# Mutating an antibody Fv against a Corynebacterium DUF6457 protein

The antibody covered a mostly helical surface near the N-terminus of a DUF6457 domain-containing protein from Corynebacterium. This patch mixed nonpolar side chains with several acidic ones, a histidine and an arginine.

Target sequence: MNTPAEGSPAKGSPEEMLSAHAWLDQVASELGLPEEVVRTNIKGILDLTSAVAHNRSRPAAPVTAFLVGLAAGHAASGSAEGNPSADNYSAAAGARITGVTDLALGKN

Starting Fv: VH: QVQLQESGPGLVAPSQSLSITCTVSGFSLTYYFVNWVRQPPGKGLEWLGMILYDGSTLYNSALKSRLSISKDNSKSQVFLKMNSLHTDDTARYYCARPSFPALKYWGQGTTVTVSS VL: DIVLTQSPASLSASVGETVTITCRASGNVNNLLAWYQQKQGKSPQLLVYYATKLADGVPSRFSGSGSGTQYSLKINSLQPDDFGSYYCQHSLYRYTFGGGTKLEIK

Computed backbone of the complex, before any changes:
Amino acid sequence: MNTPAEGSPAKGSPEEMLSAHAWLDQVASELGLPEEVVRTNIKGILDLTSAVAHNRSRPAAPVTAFLVGLAAGHAASGSAEGNPSADNYSAAAGARITGVTDLALGKN
Amino acid sequence: QVQLQESGPGLVAPSQSLSITCTVSGFSLTYYFVNWVRQPPGKGLEWLGMILYDGSTLYNSALKSRLSISKDNSKSQVFLKMNSLHTDDTARYYCARPSFPALKYWGQGTTVTVSS
Amino acid sequence: DIVLTQSPASLSASVGETVTITCRASGNVNNLLAWYQQKQGKSPQLLVYYATKLADGVPSRFSGSGSGTQYSLKINSLQPDDFGSYYCQHSLYRYTFGGGTKLEIK
């Protein structure tokens, strides 16, 4: 029996979610970001990218998430002592995720 | 500060069910996973399973048919249930939370003895 | 399921020696490998994560190495406080522990 790409969990499975969080925690650690940023924003980012892919453009979805991240990082740094807290990052990201999701859905 | 604390029955008869509660503080179960790990006396660590923040679960394949993990976010509690106990289920039971993929935060564990 | 095989199962060494413990995975775990120290009667404590990164507060005489299916924990200049059991653990899709290594100080 030939499995799909080795080590790839079924779409939507708890194994996929665990794998995604393990990878994202490694990325956050490498980038010096608090782990809470991943936890509090992953659902919002997934919803944002889905909204963009389905209502605007599939290739724009990951780039939109990148632009949201840049804007959130800039905003969090501008309001803090140069070492923004996890709350600052999370709030800045959450606000921008919401606004851009509304834009993608045509609600703005 | 992140803390986890296990509370269990101590002594349980074979064929009965085990229920252990993990009470957490310093973090929210709406954002974090919690794992269960056990250690029989003088033996190694065995991962039992986990509950993800959305309530979905993963279990050790060998024990899956006997395990159930659930939680109550508002009470900051995670529950382990194991059915059809054997004397081999005698162990110290831990709950633990990852910080990275690794299990950074551990409770002190609770000992469960399965004996007739 | 990926199985972790730890070796040796036990070893004795003198203070000041360097020891190496190995962990072999039955499949590639993509550096999602951690090492734990456990003192008798205590909870495990994280030493190394992502194969090579030291957890906060862990002395630099501990180091992790390896990739793919082969991983090692090295303890330089062994101290009396290093006595205990050591476990490797992977977190690829599920969690699995190695069988453990008991380190005794001569």

Every structure and binding verdict here came from computation, not experiment. H: and L: mark the antibody's heavy and light chains, numbered sequentially, and unprefixed residues belong to the target. Each candidate was compared with the parent sequence, the best design up to that point.

## 1. Heavy CDRs 1 and 2

H:tyrosine 32 to phenylalanine, H:tyrosine 53 to aspartate and H:serine 56 to aspartate came first. H:Tyr32 had rested against Arg39, H:Tyr53 had hydrogen-bonded to His21, and H:Ser56 had touched Pro14.

These mutations seemed to help predicted binding, and the candidate became the parent sequence. H:Phe32 reached Glu35 and Glu36 as well as Arg39, H:Asp56 stayed on Pro14, and H:Asp53 only grazed His21. The broader phenylalanine contact may have outweighed the lost hydrogen bond.

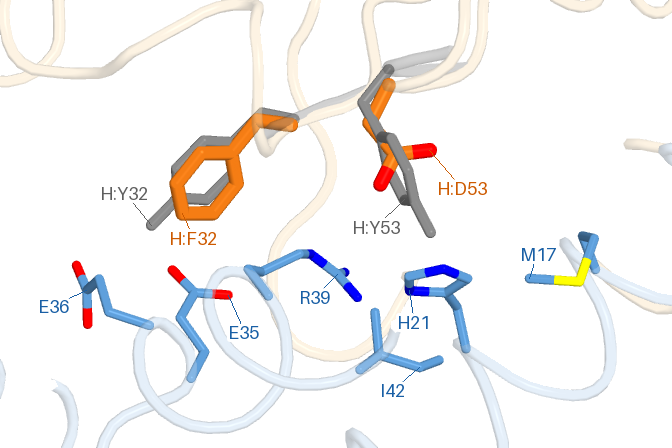
H:Tyr32 to phenylalanine and H:Tyr53 to aspartate near His21, Glu35, Glu36 and Arg39, with old side chains gray, new ones orange and target residues blue. In every panel, a dashed line is a polar contact in that particular model; only those that persist from model to model count as bonds in the text.

## 2. CDR1 of both chains

H:phenylalanine 33 to glutamate accompanied L:leucine 32 to phenylalanine. The old residues had lain against Leu18 and His21, and against Ala22, respectively.

With these mutations, the antibody was predicted to grip better, and both were carried forward. H:Glu33 kept the Leu18 contact, hydrogen-bonded to His21 and formed a salt bridge with Arg39, while L:Phe32 stayed on Ala22. Pairing an acid with the arginine was a plausible source of the gain.

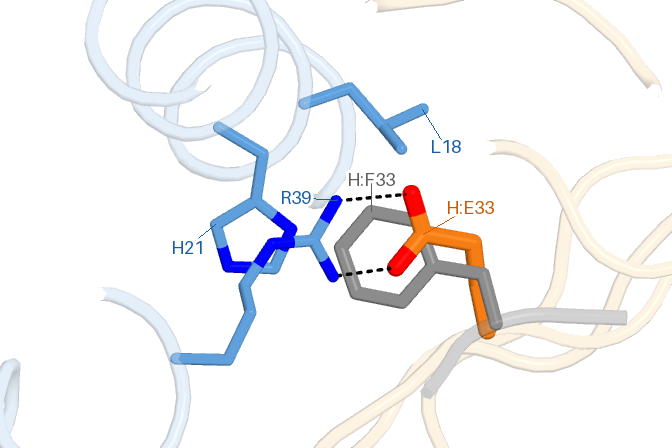
H:Phe33 to glutamate beside Leu18, His21 and Arg39.

## 3. Heavy CDR1 and light CDR2

This candidate combined H:tyrosine 31 to threonine, H:glutamate 33 to lysine and L:tyrosine 50 to tryptophan. H:Tyr31 had contacted Arg39 and Thr40, H:Glu33 had paired with Arg39, and L:Tyr50 had hydrogen-bonded to Gln26.

Binding was expected to fall sharply relative to the parent sequence, which stayed. No reliable binding arrangement emerged. Lysine would have turned attraction to Arg39 into repulsion, a likely contributor.

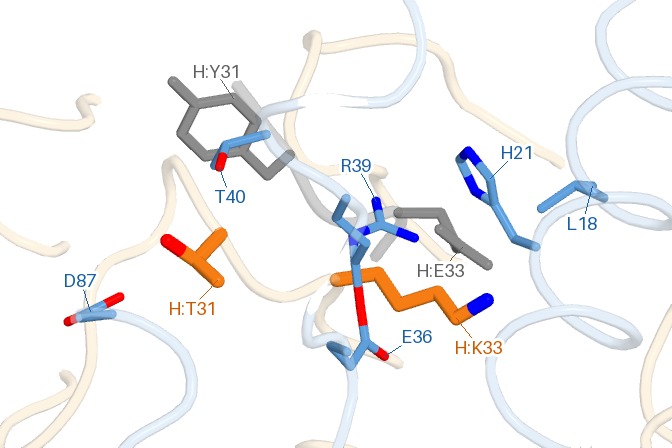
H:Glu33 to lysine and H:Tyr31 to threonine near His21, Arg39 and Thr40.

## 4. Heavy CDRs 1 and 3

H:phenylalanine 32 to leucine came with H:proline 98 to arginine. The ring had spanned Glu35, Glu36 and Arg39, while the proline had just brushed Glu35.

Put simply, the pair made the modelled antibody stick less tightly, and it was dropped. H:Leu32 retained only Arg39, and H:Arg98 sat close to that same positive side chain. Reduced coverage and charge repulsion could both have mattered.

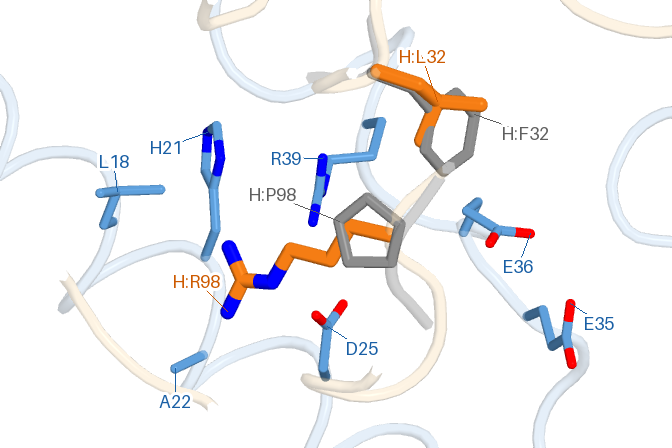
H:Phe32 to leucine and H:Pro98 to arginine near Glu35, Glu36 and Arg39.

## 5. Heavy CDR3 and light CDR2

H:arginine 97 to glutamate removed a salt-bridge partner of Glu35, and L:tyrosine 50 to threonine removed the ring that had bonded to Gln26.

Once introduced, these mutations severely impaired predicted binding and were not kept. The complex could not be modelled with confidence. An acid facing Glu35 and Glu36 was probably unfavorable, though losing the tyrosine may also have counted.

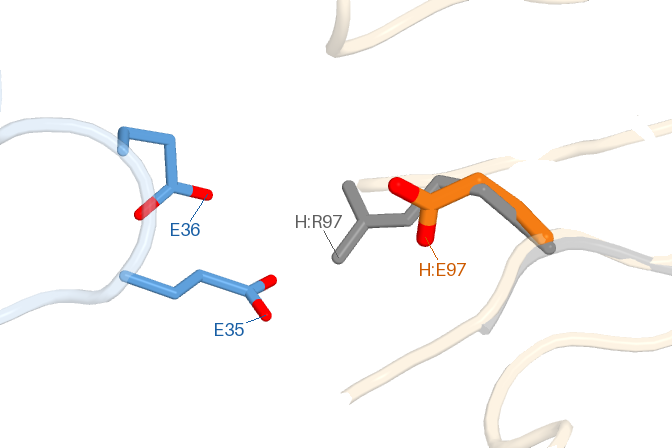
H:Arg97 to glutamate near Glu35 and Glu36, with the variant overlaid on the parent's pose.

## 6. Heavy CDRs 1 and 3

Next came H:tyrosine 31 to asparagine, H:phenylalanine 100 to tryptophan and H:proline 101 to leucine. The old residues had touched Arg39 and Thr40, Asp25 and Ser29, and Ala22, respectively.

The combination seemed to help in the prediction and became the parent sequence. H:Trp100 extended over Asp25, Ala28, Ser29, Pro34 and Glu35, suggesting that the larger ring filled available surface. H:Leu101 stayed on Ala22, H:Asn31 preserved a backbone hydrogen bond to Arg39, and H:Arg97 switched its salt bridge from Glu35 to Glu36.

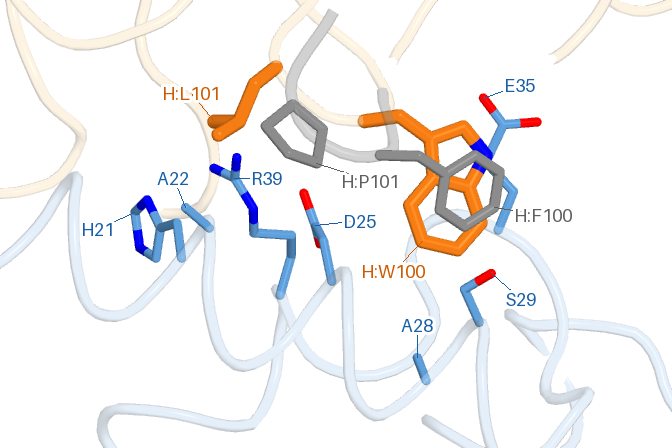
H:Phe100 to tryptophan and H:Pro101 to leucine near Ala22, Asp25, Ala28, Ser29 and Glu35.

## 7. Heavy CDR1 and light CDR3

H:asparagine 31 to threonine joined L:tyrosine 93 to phenylalanine. The asparagine had met Arg39 and Thr40, and the tyrosine had covered Pro9, Glu15, Leu18 and Ser19.

With this pair, the computed grip improved, and both were retained. H:Thr31 leaned against Arg39 and kept the backbone bond, while L:Phe93 touched Pro4, Glu15 and Leu18. Hydrogen bonds also appeared from H:Asp53 to His21 and from the H:Trp100 backbone to Glu35, so the benefit may have been partly indirect.

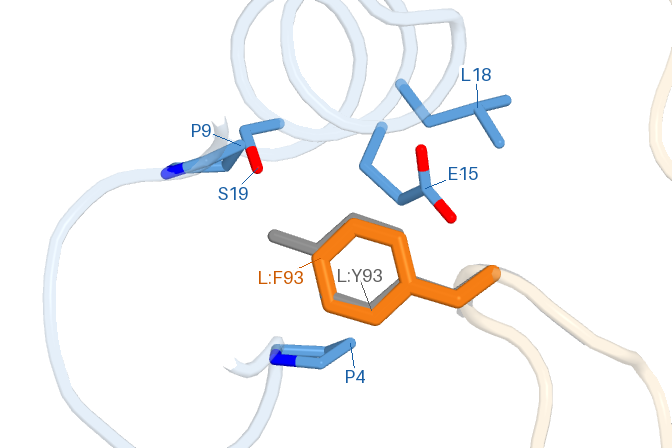
L:Tyr93 to phenylalanine among Pro4, Pro9, Glu15, Leu18 and Ser19.

## 8. Heavy CDRs 1 and 3

The mutations were H:glutamate 33 to tryptophan, H:serine 99 to isoleucine and H:leucine 101 to arginine. They replaced the Arg39 salt bridge, a glancing contact with Glu35, and a nonpolar contact with Ala22.

Binding was expected to drop far below that of the parent sequence, which was kept. No dependable pose was found. Removing the acid while adding bulk and charge offered several possible causes.

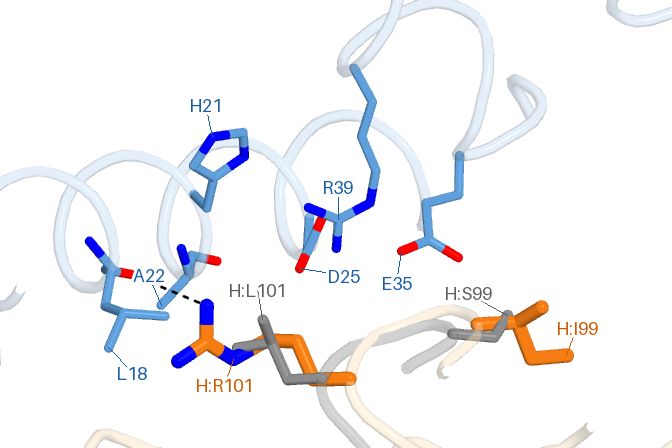
H:Leu101 to arginine and H:Ser99 to isoleucine near Ala22, Asp25 and Glu35.

## 9. All heavy CDRs

This candidate carried H:phenylalanine 32 to leucine, H:leucine 58 to phenylalanine and H:serine 99 to lysine. H:Phe32 had covered Glu35, Glu36 and Arg39, H:Leu58 had skimmed Pro14, Glu15 and Leu18, and H:Ser99 had grazed Glu35.

In short, it was predicted to stick far less tightly and was discarded. Its placement was uncertain. H:Leu32 had still allowed a pose in candidate 4, so crowding at H:58 or H:99 may have added to the damage.

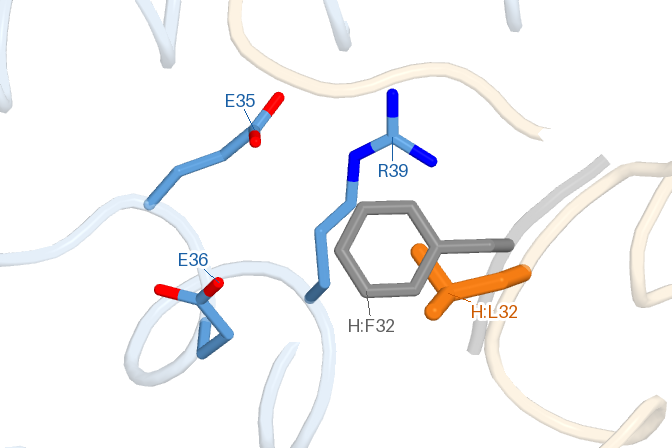
H:Phe32 to leucine near Glu35, Glu36 and Arg39, with the variant overlaid on the parent's pose.

## 10. Heavy CDRs 1 and 3

H:threonine 31, H:serine 99 and H:leucine 101 were each mutated to phenylalanine. They had contacted Arg39, Glu35 (lightly) and Ala22, respectively.

Together, these mutations greatly impaired computed binding, leaving no trustworthy pose, and the parent sequence stood. H:31 had accommodated tyrosine earlier, so the new CDR3 rings seemed the likelier problem.

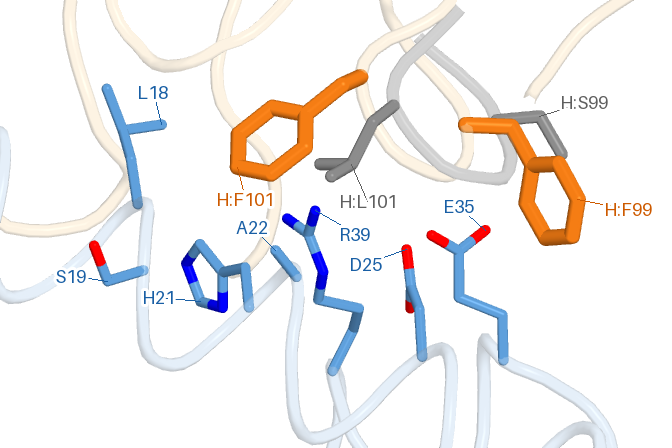
H:Leu101 and H:Ser99 to phenylalanine near Ala22, Asp25 and Glu35, with the variant overlaid on the parent's pose.

## 11. Heavy CDR3 and light CDR1

H:serine 99 to leucine, H:leucine 101 to phenylalanine and L:phenylalanine 32 to aspartate came together. The serine had been at the edge of Glu35, and the other two had flanked Ala22.

This set seemed to hurt predicted binding badly and was dropped. The antibody shifted, with H:Leu99 meeting Asp25 and Glu35, H:Phe101 touching Ala22, and L:Asp32 finding no steady partner. H:Trp100 lost Ala28 and its backbone bond to Glu35, perhaps displaced by its larger neighbors.

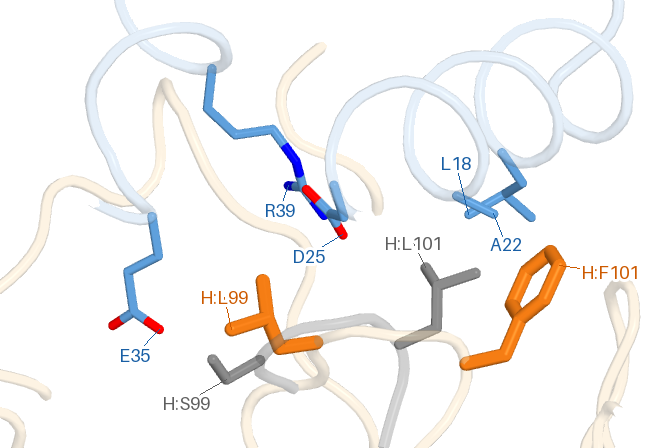
H:Leu101 to phenylalanine and H:Ser99 to leucine near Ala22, Asp25 and Glu35, with the parent overlaid on the new pose.

## 12. Heavy CDR2 and light CDR3

H:leucine 58 to serine was paired with L:leucine 92 to isoleucine. The former had lightly touched Pro14, Glu15 and Leu18, and the latter had sat against Leu18.

With these mutations, the modelled grip was much worse, so neither was kept. H:Ser58 hydrogen-bonded to Glu15, but L:Ile92 lost steady contact, H:Leu52 left Leu18, and hydrogen bonds to His21 and Arg39 disappeared. The new polar contact apparently could not compensate.

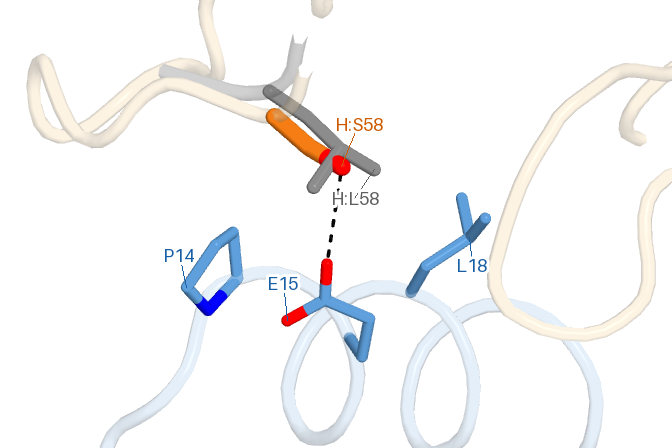
H:Leu58 to serine beside Pro14, Glu15 and Leu18.

## 13. Heavy CDRs 1 and 3

H:glutamate 33 to phenylalanine restored the starting residue in place of Arg39's partner. H:tryptophan 100 to arginine replaced the ring covering Asp25, Ala28, Ser29 and Glu35.

Binding was expected to decrease, and the parent sequence remained. H:Phe33 again touched Leu18 and His21, while H:Arg100 kept the backbone bond and formed a salt bridge with Asp25. That probably did not repay the lost ring surface and Arg39 pairing.

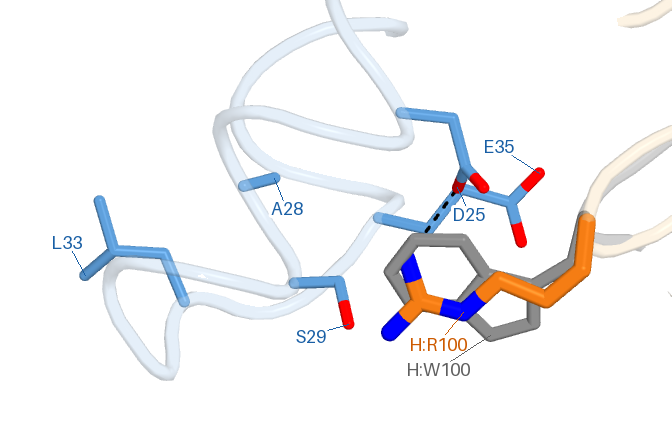
H:Trp100 to arginine near Asp25, Ala28, Ser29 and Glu35.

## 14. Heavy CDR2 and light CDRs 1 and 3

This candidate had H:aspartate 56 to glutamate, L:phenylalanine 32 to tyrosine and L:leucine 92 to threonine. The old residues had touched Pro14, Ala22 and Leu18, respectively.

Put simply, it was predicted to stick much less tightly and was set aside. H:Glu56 kept Pro14, and L:Tyr32 added a hydrogen bond to Gln26. However, L:Thr92 left Leu18, and H:Asp53 lost its His21 bond. As in candidate 12, a beta-branched residue at L:92 may have fitted poorly.

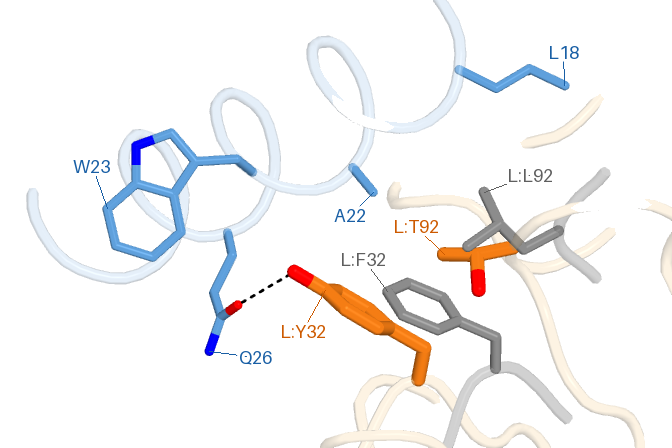
L:Phe32 to tyrosine and L:Leu92 to threonine near Leu18, Ala22 and Gln26.

## 15. Heavy CDR1 and light CDR2

H:glutamate 33 to aspartate shortened the acid paired with Arg39. L:tyrosine 50 to serine removed a ring that by then only skimmed Gln26.

Once introduced, the pair impaired predicted binding and was not kept. Neither new residue held a steady contact, and H:Thr31 lost its backbone bond to Arg39. Aspartate was probably too short to reach the arginine.

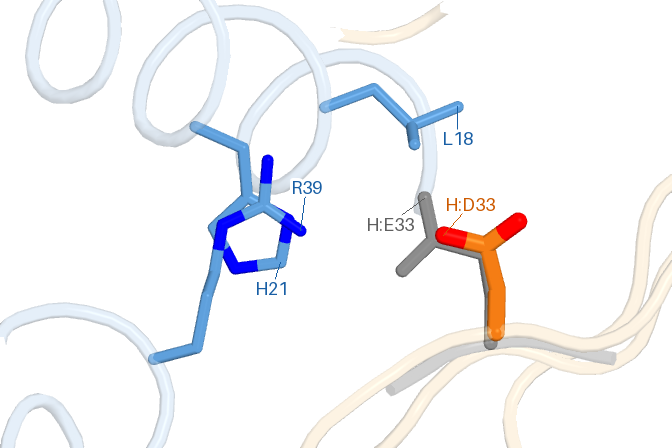
H:Glu33 to aspartate near Leu18, His21 and Arg39.

## What the predictions favored

Candidate 7 was the best overall, combining the mutations retained from candidates 1, 2, 6 and 7. Its predicted binding was far better than the starting design's, with moderate confidence in the interface.

Final Fv: VH: QVQLQESGPGLVAPSQSLSITCTVSGFSLTTFEVNWVRQPPGKGLEWLGMILDDGDTLYNSALKSRLSISKDNSKSQVFLKMNSLHTDDTARYYCARPSWLALKYWGQGTTVTVSS VL: DIVLTQSPASLSASVGETVTITCRASGNVNNFLAWYQQKQGKSPQLLVYYATKLADGVPSRFSGSGSGTQYSLKINSLQPDDFGSYYCQHSLFRYTFGGGTKLEIK

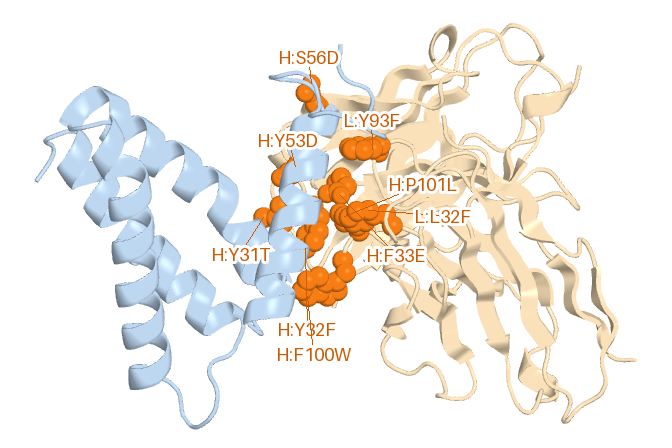
The final complex, with the target pale blue, the antibody pale orange and side chains differing from the start as orange spheres.

No mutation was tested alone, so individual preferences remained inferences. Around Arg39, the predictions favored a long acid at H:Glu33, an aromatic ring at H:Phe32 and a backbone hydrogen bond from H:Thr31. They favored the broad ring of H:Trp100 between Asp25 and Glu35, and nonpolar cover for Leu18 (H:Met50, H:Leu52, L:Leu92, L:Phe93) and Ala22 (H:Leu101, L:Phe32). Polar support came from H:Asp53 at His21, L:Lys53 at Ser29 and L:Arg94 at Glu15.

The predictions disfavored candidates that put positive charge beside Arg39, placed an acid at H:97, enlarged H:Ser99, shortened H:Glu33 or replaced L:Leu92 with a beta-branched residue. New hydrogen bonds or salt bridges did not rescue candidates that gave up these established contacts.